A nanobody against a DUF1805 domain-containing protein

The target is a DUF1805 domain-containing protein, possibly just one domain of it: MIEMKPLMLDGHQVTAISVQLPKTSLLMVTTEKGYIMCGALDVGLLNERLASRGIIAGRALGVRTIDQLLEAPLESVTFAAEEMGIVPGMRGKDAILAML

The binder starts as this nanobody: EVQLVESGGGLVQPGGSLRLSCAASGGTISNKVVGWFRQAPGKEREFVAAINTGNGNAAYADSVKGRFTISADNSKNTAYLQMNSLKPEDTAVYYCAKRARLNVLDWGQGTLVTVSS

Co-folded model of the target and the binder:
């Protein structure tokens, strides 16, 4: 099952995406500039082989719902996210708001 | 080898202000992300604010937006946290952190802030 819905964060609309797969869920919150995702995101790939794309993203581990993704501290972030003042340890929600 | 030294902590009444400093030595803070985290007794360390010193972009935790301001002076190799309208809930040890390498942070020793009557 795939679910896509708008979310309001501090008066800004962002998009939440949830995909139910066999034995796992893919969770993502995205803006026009960047996104946060569950542990399936390969941040290392984005920072190394794909660094020239300038992708603004972060991931949180151990999350099963969009609410958990928003409240969990980010385990890792991309170099481009650091350009926005985004750092590991931020809650996903705070990182999304820094991307707007 | 970068060393981070926090200063400016202390005892302050609710509604008061403090300014924390994070002086770096053995390396530069220029074009780096520098941040503040805090840890209250019995709680996990939590994010407070961060700034990219190259472009001035800053991010804040919800609980401090509008009350705290992070800034940096690259010529002094120092980051600052201006804390206004302090509340008892802001009581914590405040740690400065800087990116050392990909998703690894260097940490200072911490400075205690106590907000109490």
């Amino acid at each position: 099952m795939i679910e896509m819905k708008p979310l309001m964060l501090d008066g800004h609309q962002v998009t939440a995406i949830s995909v139910q797969l066999p034995k796992t869920s893919l969770l993502m919150v995205t803006t026009e500039k960047g996104y946060i995702m569950c542990g399936a995101l390969d941040v290392g790939l984005l920072n190394e082989r794909l660094a020239s794309r300038g992708i603004i993203a972060g991931r949180a581990l151990g999350v099963r719902t969009i609410d958990q993704l928003l409240e969990a501290p980010l385990e890792s972030v991309t170099f481009a996210a650091e350009e926005m003042g985004i750092v590991p340890g931020m809650r996903g929600k705070d990182a999304i708001l820094a991307m707007l | 080898e970068v060393q981070l030294v926090e200063s400016g902590g202390g005892l302050v009444q609710p509604g008061g202000s403090l300014r924390l400093s994070c002086a770096a030595s053995g390396g530069t803070i220029s074009n780096k992300v520098v941040g503040w985290f805090r840890q209250a007794p019995g709680k996990e360390r939590e994010f407070v604010a961060a700034i990219n010193t190259g472009n001035g972009n800053a991010a804040y935790a919800d609980s401090v937006k509008g009350r705290f301001t992070i800034s940096a002076d690259n010529s002094k190799n120092t980051a600052y946290l201006q804390m206004n309208s302090l509340k008892p809930e802001d009581t914590a040890v405040y740690y400065c952190a800087k990116r050392a390498r990909l998703n690894v942070l260097d940490w200072g020793q911490g400075t205690l802030v106590t907000v109490s009557s």

The site on the target combines helix residues, including N47, F79, E82, E83 and M84, with strand residues S76 and V77 and a loop running from G85 to M90. The nanobody meets it with all three CDR loops and part of its framework. Numbering is sequential along each chain and follows no antibody scheme.

Every structure and outcome here is computed by comparing predicted interfaces, and none is measured. Each mutant is built on the working design, the best so far, and replaces it only by doing better.

Does L105I, in the binder's CDR3, loosen the predicted hold on the target? Yes, by a lot. L105 packs against target V87, while isoleucine makes no steady contact. Binder L102 also loses target N47, and binder N103 loses both its packing on target S76 and its hydrogen bond to V77. Branching closer to the backbone may be enough to unsettle the loop.

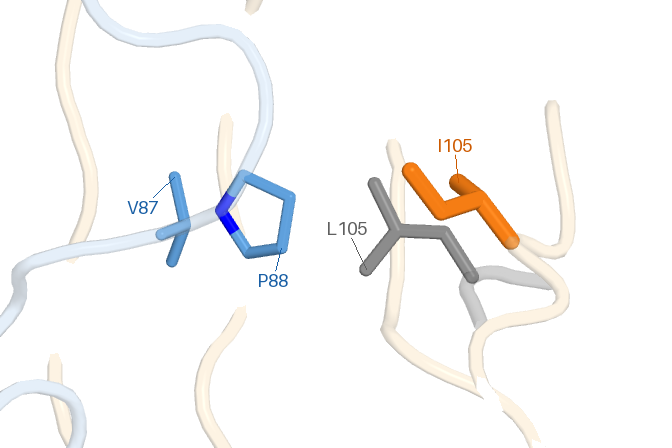
L105I near target V87 and P88, with the old side chain in gray, the new one in orange and target residues in blue. Here and below, any dashes link polar atoms that lie close in one sampled model; a bond that most other predictions lack is treated as absent in the text.

Would V33I, in CDR1, bind more weakly or more strongly than the working design? Probably neither, as the predictions are roughly equal. Valine touches target E82 and V87, and isoleucine touches G85 and V87. Binder A59 also picks up target G85. This looks like an even trade, and valine stays.

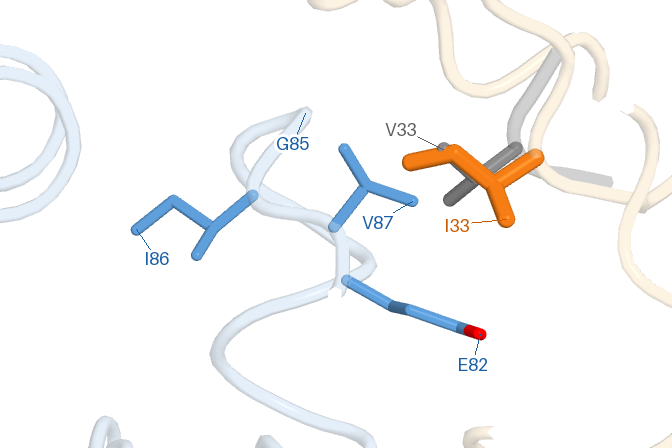
V33I among target E82, G85, I86 and V87.

Does the CDR3 double mutant L102I with N103D match, exceed or fall short of the working design? It is predicted to fall far short. L102 normally rests on target N47 and F79, while N103 packs against S76 and P88 and hydrogen bonds to the V77 backbone. The mutant cannot be placed reliably on the target. Aspartate adds a charge and lacks asparagine's side-chain hydrogen bond donor, but this pair alone cannot show which mutation is responsible.

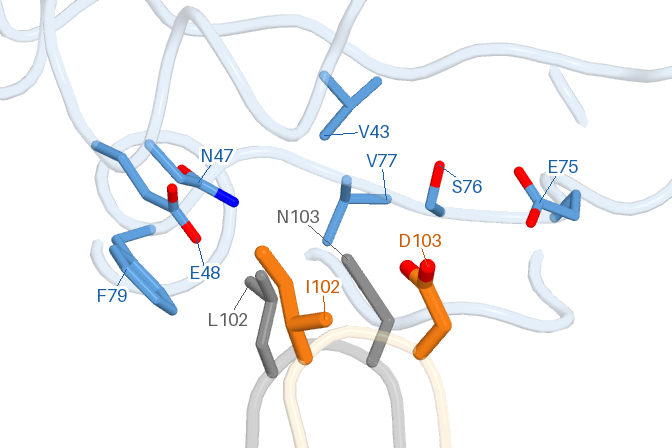
L102I and N103D with target residues including N47, S76, V77 and F79.

True or false: I29S and V33L together, both in CDR1, change predicted binding very little. False, it improves, and this becomes the working design. Position 29 has no steady target contact before or after. L33 keeps valine's contacts with target E82 and V87 and reaches G85 too. That longer reach is a plausible explanation, though the two mutations share the result here.

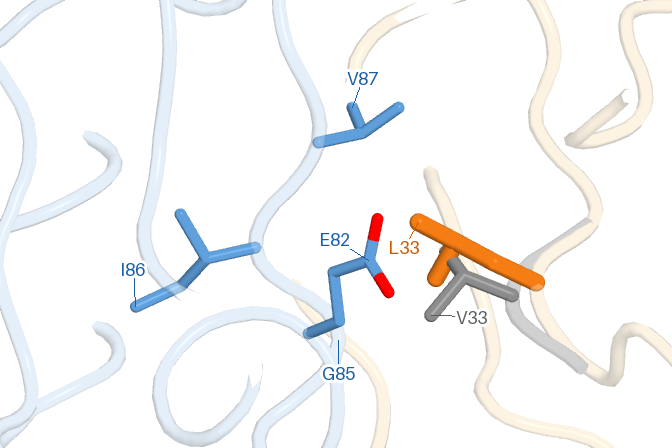
V33L among target E82, G85, I86 and V87.

Is K32T, also in CDR1, expected to bind more tightly? Yes, and it joins the working design. Neither lysine nor threonine touches the target steadily, so the contacts don't explain the gain. An indirect effect on the loop's shape is possible.

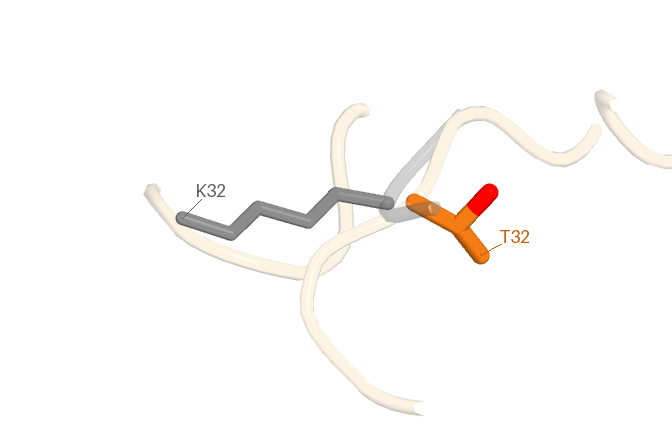
K32T, with no target residue close enough to draw.

What is the likely effect of L102K? A predicted loss in binding. In the current working design, L102 packs against target N47, F79 and E82. Lysine keeps F79 and forms a salt bridge with target E48, but gives up the other two. An exposed salt bridge competes with water, and it apparently does not repay the lost packing.

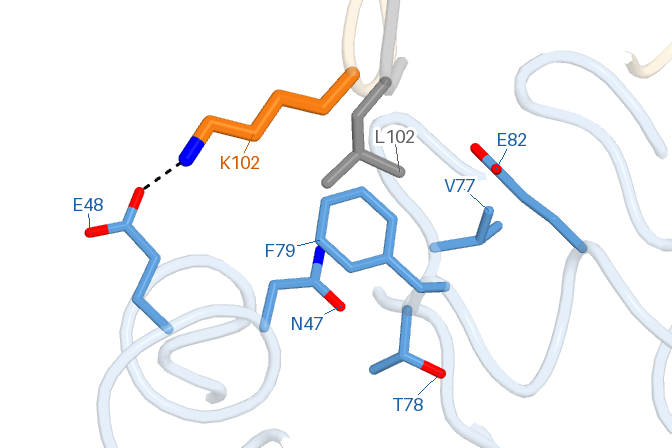
L102K with target residues including N47, E48, F79 and E82.

Does A58P, at the end of CDR2, reduce the modelled hold? Yes, it does. Alanine and proline both just graze target M84, and binder A59 even gains a contact with target G85. The contacts leave the loss unexplained, although proline could be straining the backbone.

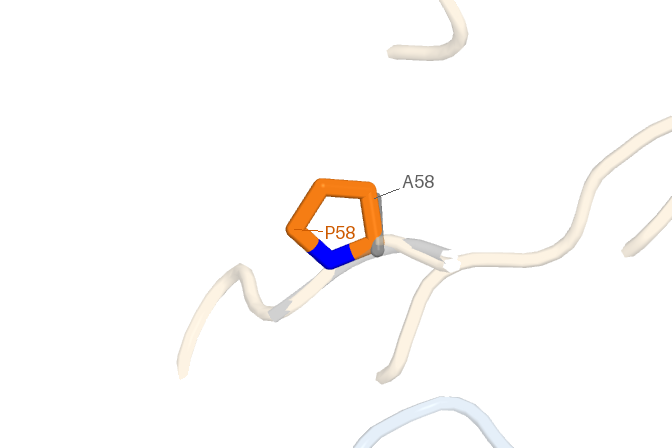
A58P, with no target residue near enough to appear.

Would A58V with A59L be weaker or stronger? Much weaker, the prediction says. V58 loses alanine's faint touch on target M84. A59 only brushes the target, whereas L59 packs against G85, I86 and A98. Meanwhile binder A50 loses target V87, binder N57 loses its packing on target M84, and binder D62 loses a backbone hydrogen bond to target D94. The added bulk may wedge the surfaces apart.

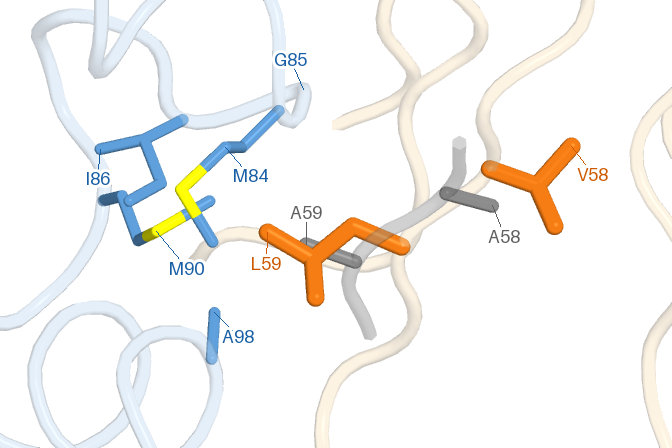
A58V and A59L with target M84, G85, I86, M90 and A98.

Does N55S, in CDR2, retain, exceed or fall short of the working design's predicted binding? It retains it. Serine makes a hydrogen bond to the backbone of target E83, just as asparagine does, and binder N52 gains some packing on E83. Either neutral hydrogen bond donor seems to serve. With no clear gain, N55 stays.

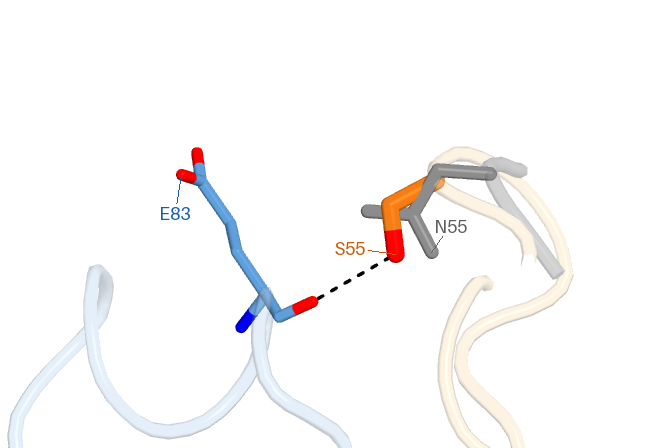
N55S beside target E83.

True or false: L105W makes little difference. False, predicted binding deteriorates sharply. Tryptophan still packs against target V87, but binder L33 loses target G85 and binder L102 loses target N47 and E82. The large ring may displace its neighbors. Since isoleucine also fares badly here, shape seems to matter as well as hydrophobicity.

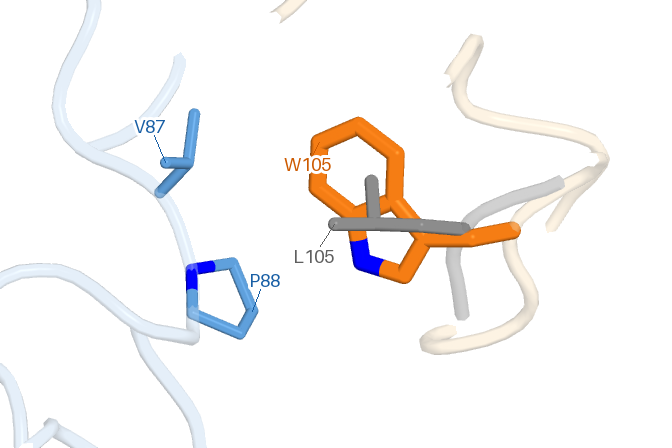
L105W near target V87 and P88.

Does L33V, which restores the starting residue, bind more tightly in the model? No, less tightly. Valine keeps target E82 and V87 but no longer reaches G85. This isolates a benefit from L33, while leaving the role of S29 open. Of the three similar side chains tried here, only leucine touches all three target residues, which may be its advantage.

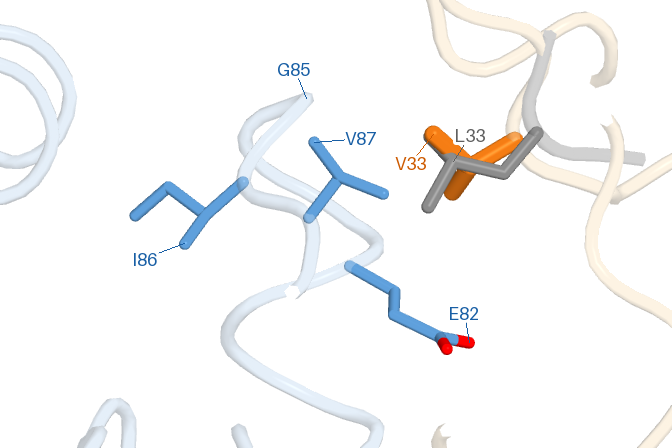
L33V among target E82, G85, I86 and V87.

What is N55D likely to do? It brings a large predicted loss. N55 hydrogen bonds to the backbone of target E83, while aspartate hardly reaches that residue. Binder N52 and N57 also lose their hydrogen bonds to the target's E82 and E83 backbone, and binder A50 loses target V87. Unlike asparagine and serine, a charged aspartate side chain cannot donate a hydrogen bond, and the target's two glutamates probably repel it.

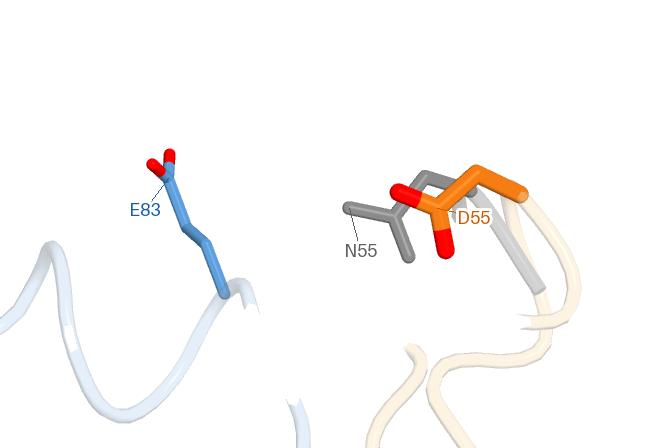
N55D beside target E83.

Does A50R, at the start of CDR2, weaken the predicted hold? Yes, severely. A50 sits against target V87, and with arginine no dependable binding arrangement emerges. A long, charged side chain probably has no room in a hydrophobic contact that a methyl group already makes.

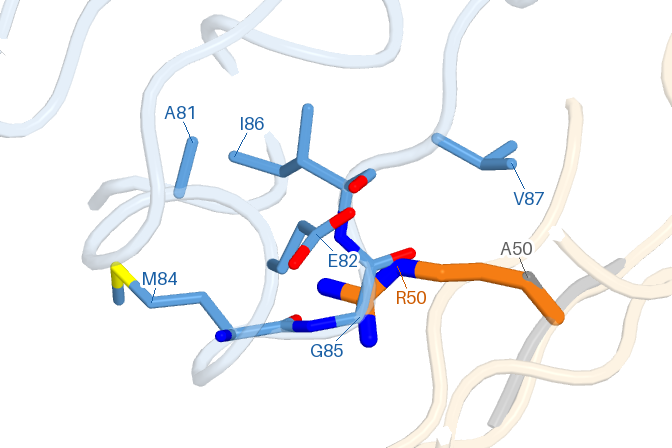
A50R laid onto the earlier design's pose, with target residues including E82, G85, I86 and V87.

Would A58P and L102K together be weaker or stronger than the working design? Far weaker, by prediction. P58 still just grazes target M84, and binder A59 again picks up target G85. K102 keeps only its salt bridge to target E48, with none of leucine's packing on N47, F79 and E82, and binder N103 loses its packing on target V77. Each mutation is unfavorable alone, and their costs appear to accumulate.

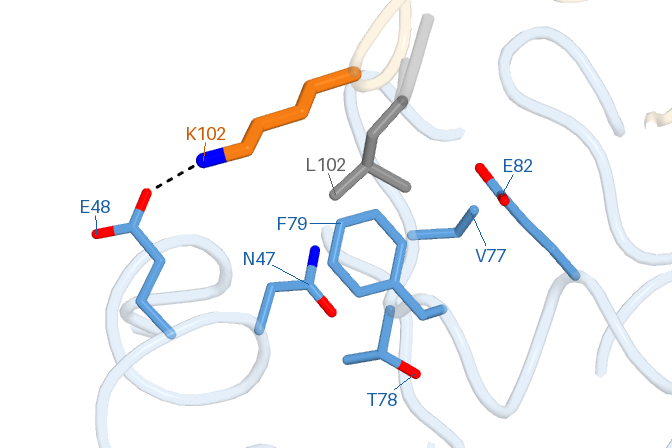
L102K with target residues including N47, E48, F79 and E82.

Does L33Q with N55H keep, exceed or fall short of the working design's binding? It falls far short in the prediction. L33's packing on target E82, G85 and V87 and N55's hydrogen bond to E83 give way to a complex that cannot be modelled with confidence. Glutamine puts a polar group in a packed spot, and histidine is bulkier than asparagine. Either could contribute, and neither is tested alone.

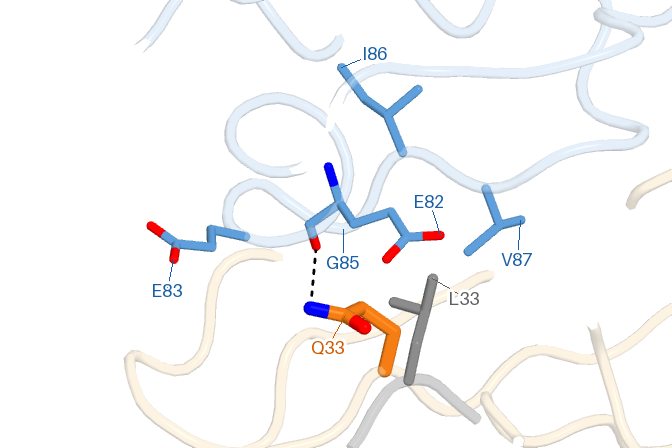
L33Q with target E82, E83, G85, I86 and V87.

True or false: L102I by itself changes predicted binding very little. False, it improves, and isoleucine enters the working design. It keeps leucine's contacts with target F79 and E82 and drops N47. The contacts alone don't explain the gain, but isoleucine may fit that surface more snugly. This makes N103D the likelier culprit in the earlier double mutant, though CDR1 has changed since then.

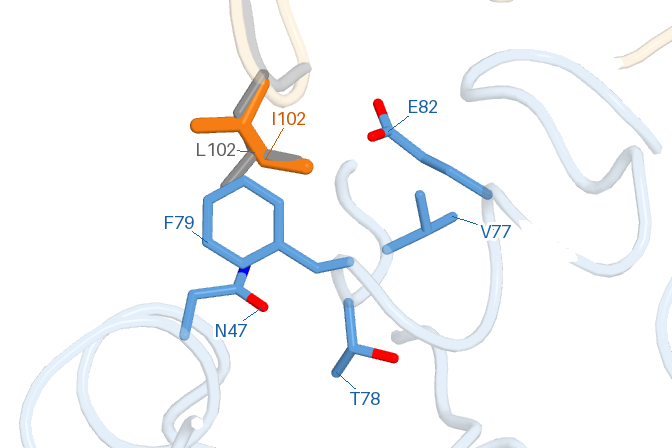
L102I with target N47, V77, T78, F79 and E82.

Is I102H expected to bind more tightly? No, less tightly, so isoleucine stays. Histidine packs against target N47 and F79 and hydrogen bonds to N47, but loses E82. As with lysine, a new polar interaction seems a poor exchange for hydrophobic packing across F79 and E82.

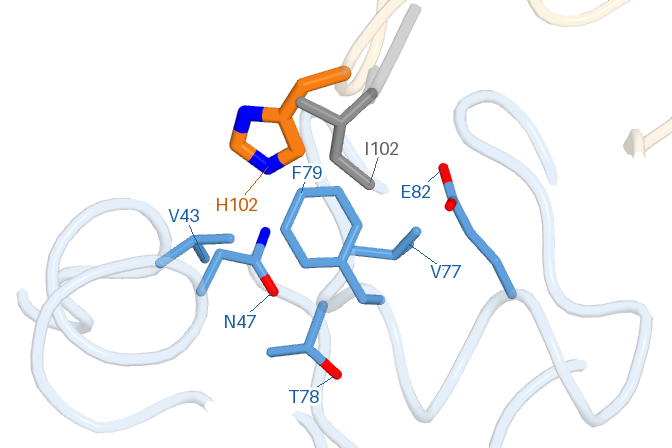
I102H with target residues including N47, F79 and E82.

The best design overall carries I29S, K32T, V33L and L102I. It is predicted to bind far better than the starting nanobody, with a confidently modelled interface.

Its sequence is: EVQLVESGGGLVQPGGSLRLSCAASGGTSSNTLVGWFRQAPGKEREFVAAINTGNGNAAYADSVKGRFTISADNSKNTAYLQMNSLKPEDTAVYYCAKRARINVLDWGQGTLVTVSS

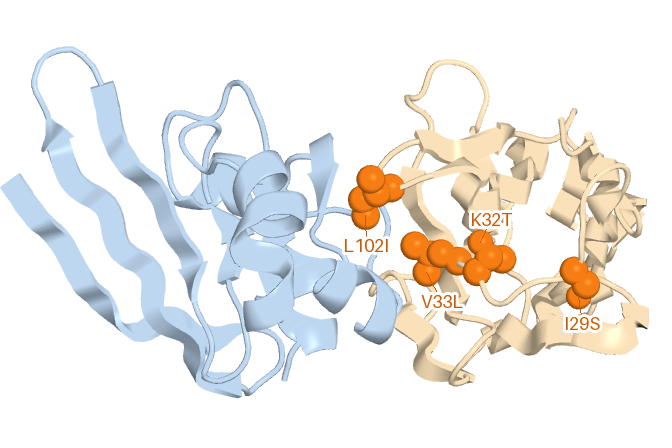
The final complex, with the target in pale blue, the binder in pale orange and the side chains that differ from the start as orange spheres.

So what does this target want from a binder? The predictions favor a close hydrophobic fit around target V87, supplied by leucine at binder 33 and 105 and a small alanine at 50. Binder F37 and F47, never mutated here, extend that surface over target G89 and M90. Against target F79 and E82, an aliphatic residue at binder 102 is preferred, with isoleucine the best tried.

At the target's acidic helix end, the predictions favor neutral hydrogen bond donors. Binder N52, N55 and N57 meet the backbone of target E82 and E83, and serine does about as well at 55. Binder R99, also untested, forms a salt bridge with target E82, and binder N103 hydrogen bonds to the target's V77 backbone. Threonine is favored over lysine at binder 32, for reasons the contacts don't reveal.

The predictions argue against aspartate at binder 55 and probably 103, arginine at 50, proline at 58, added bulk across 58 and 59, isoleucine or tryptophan at 105, and lysine or histidine at 102. On this surface, a new contact is seldom predicted to pay if it disturbs those already in place.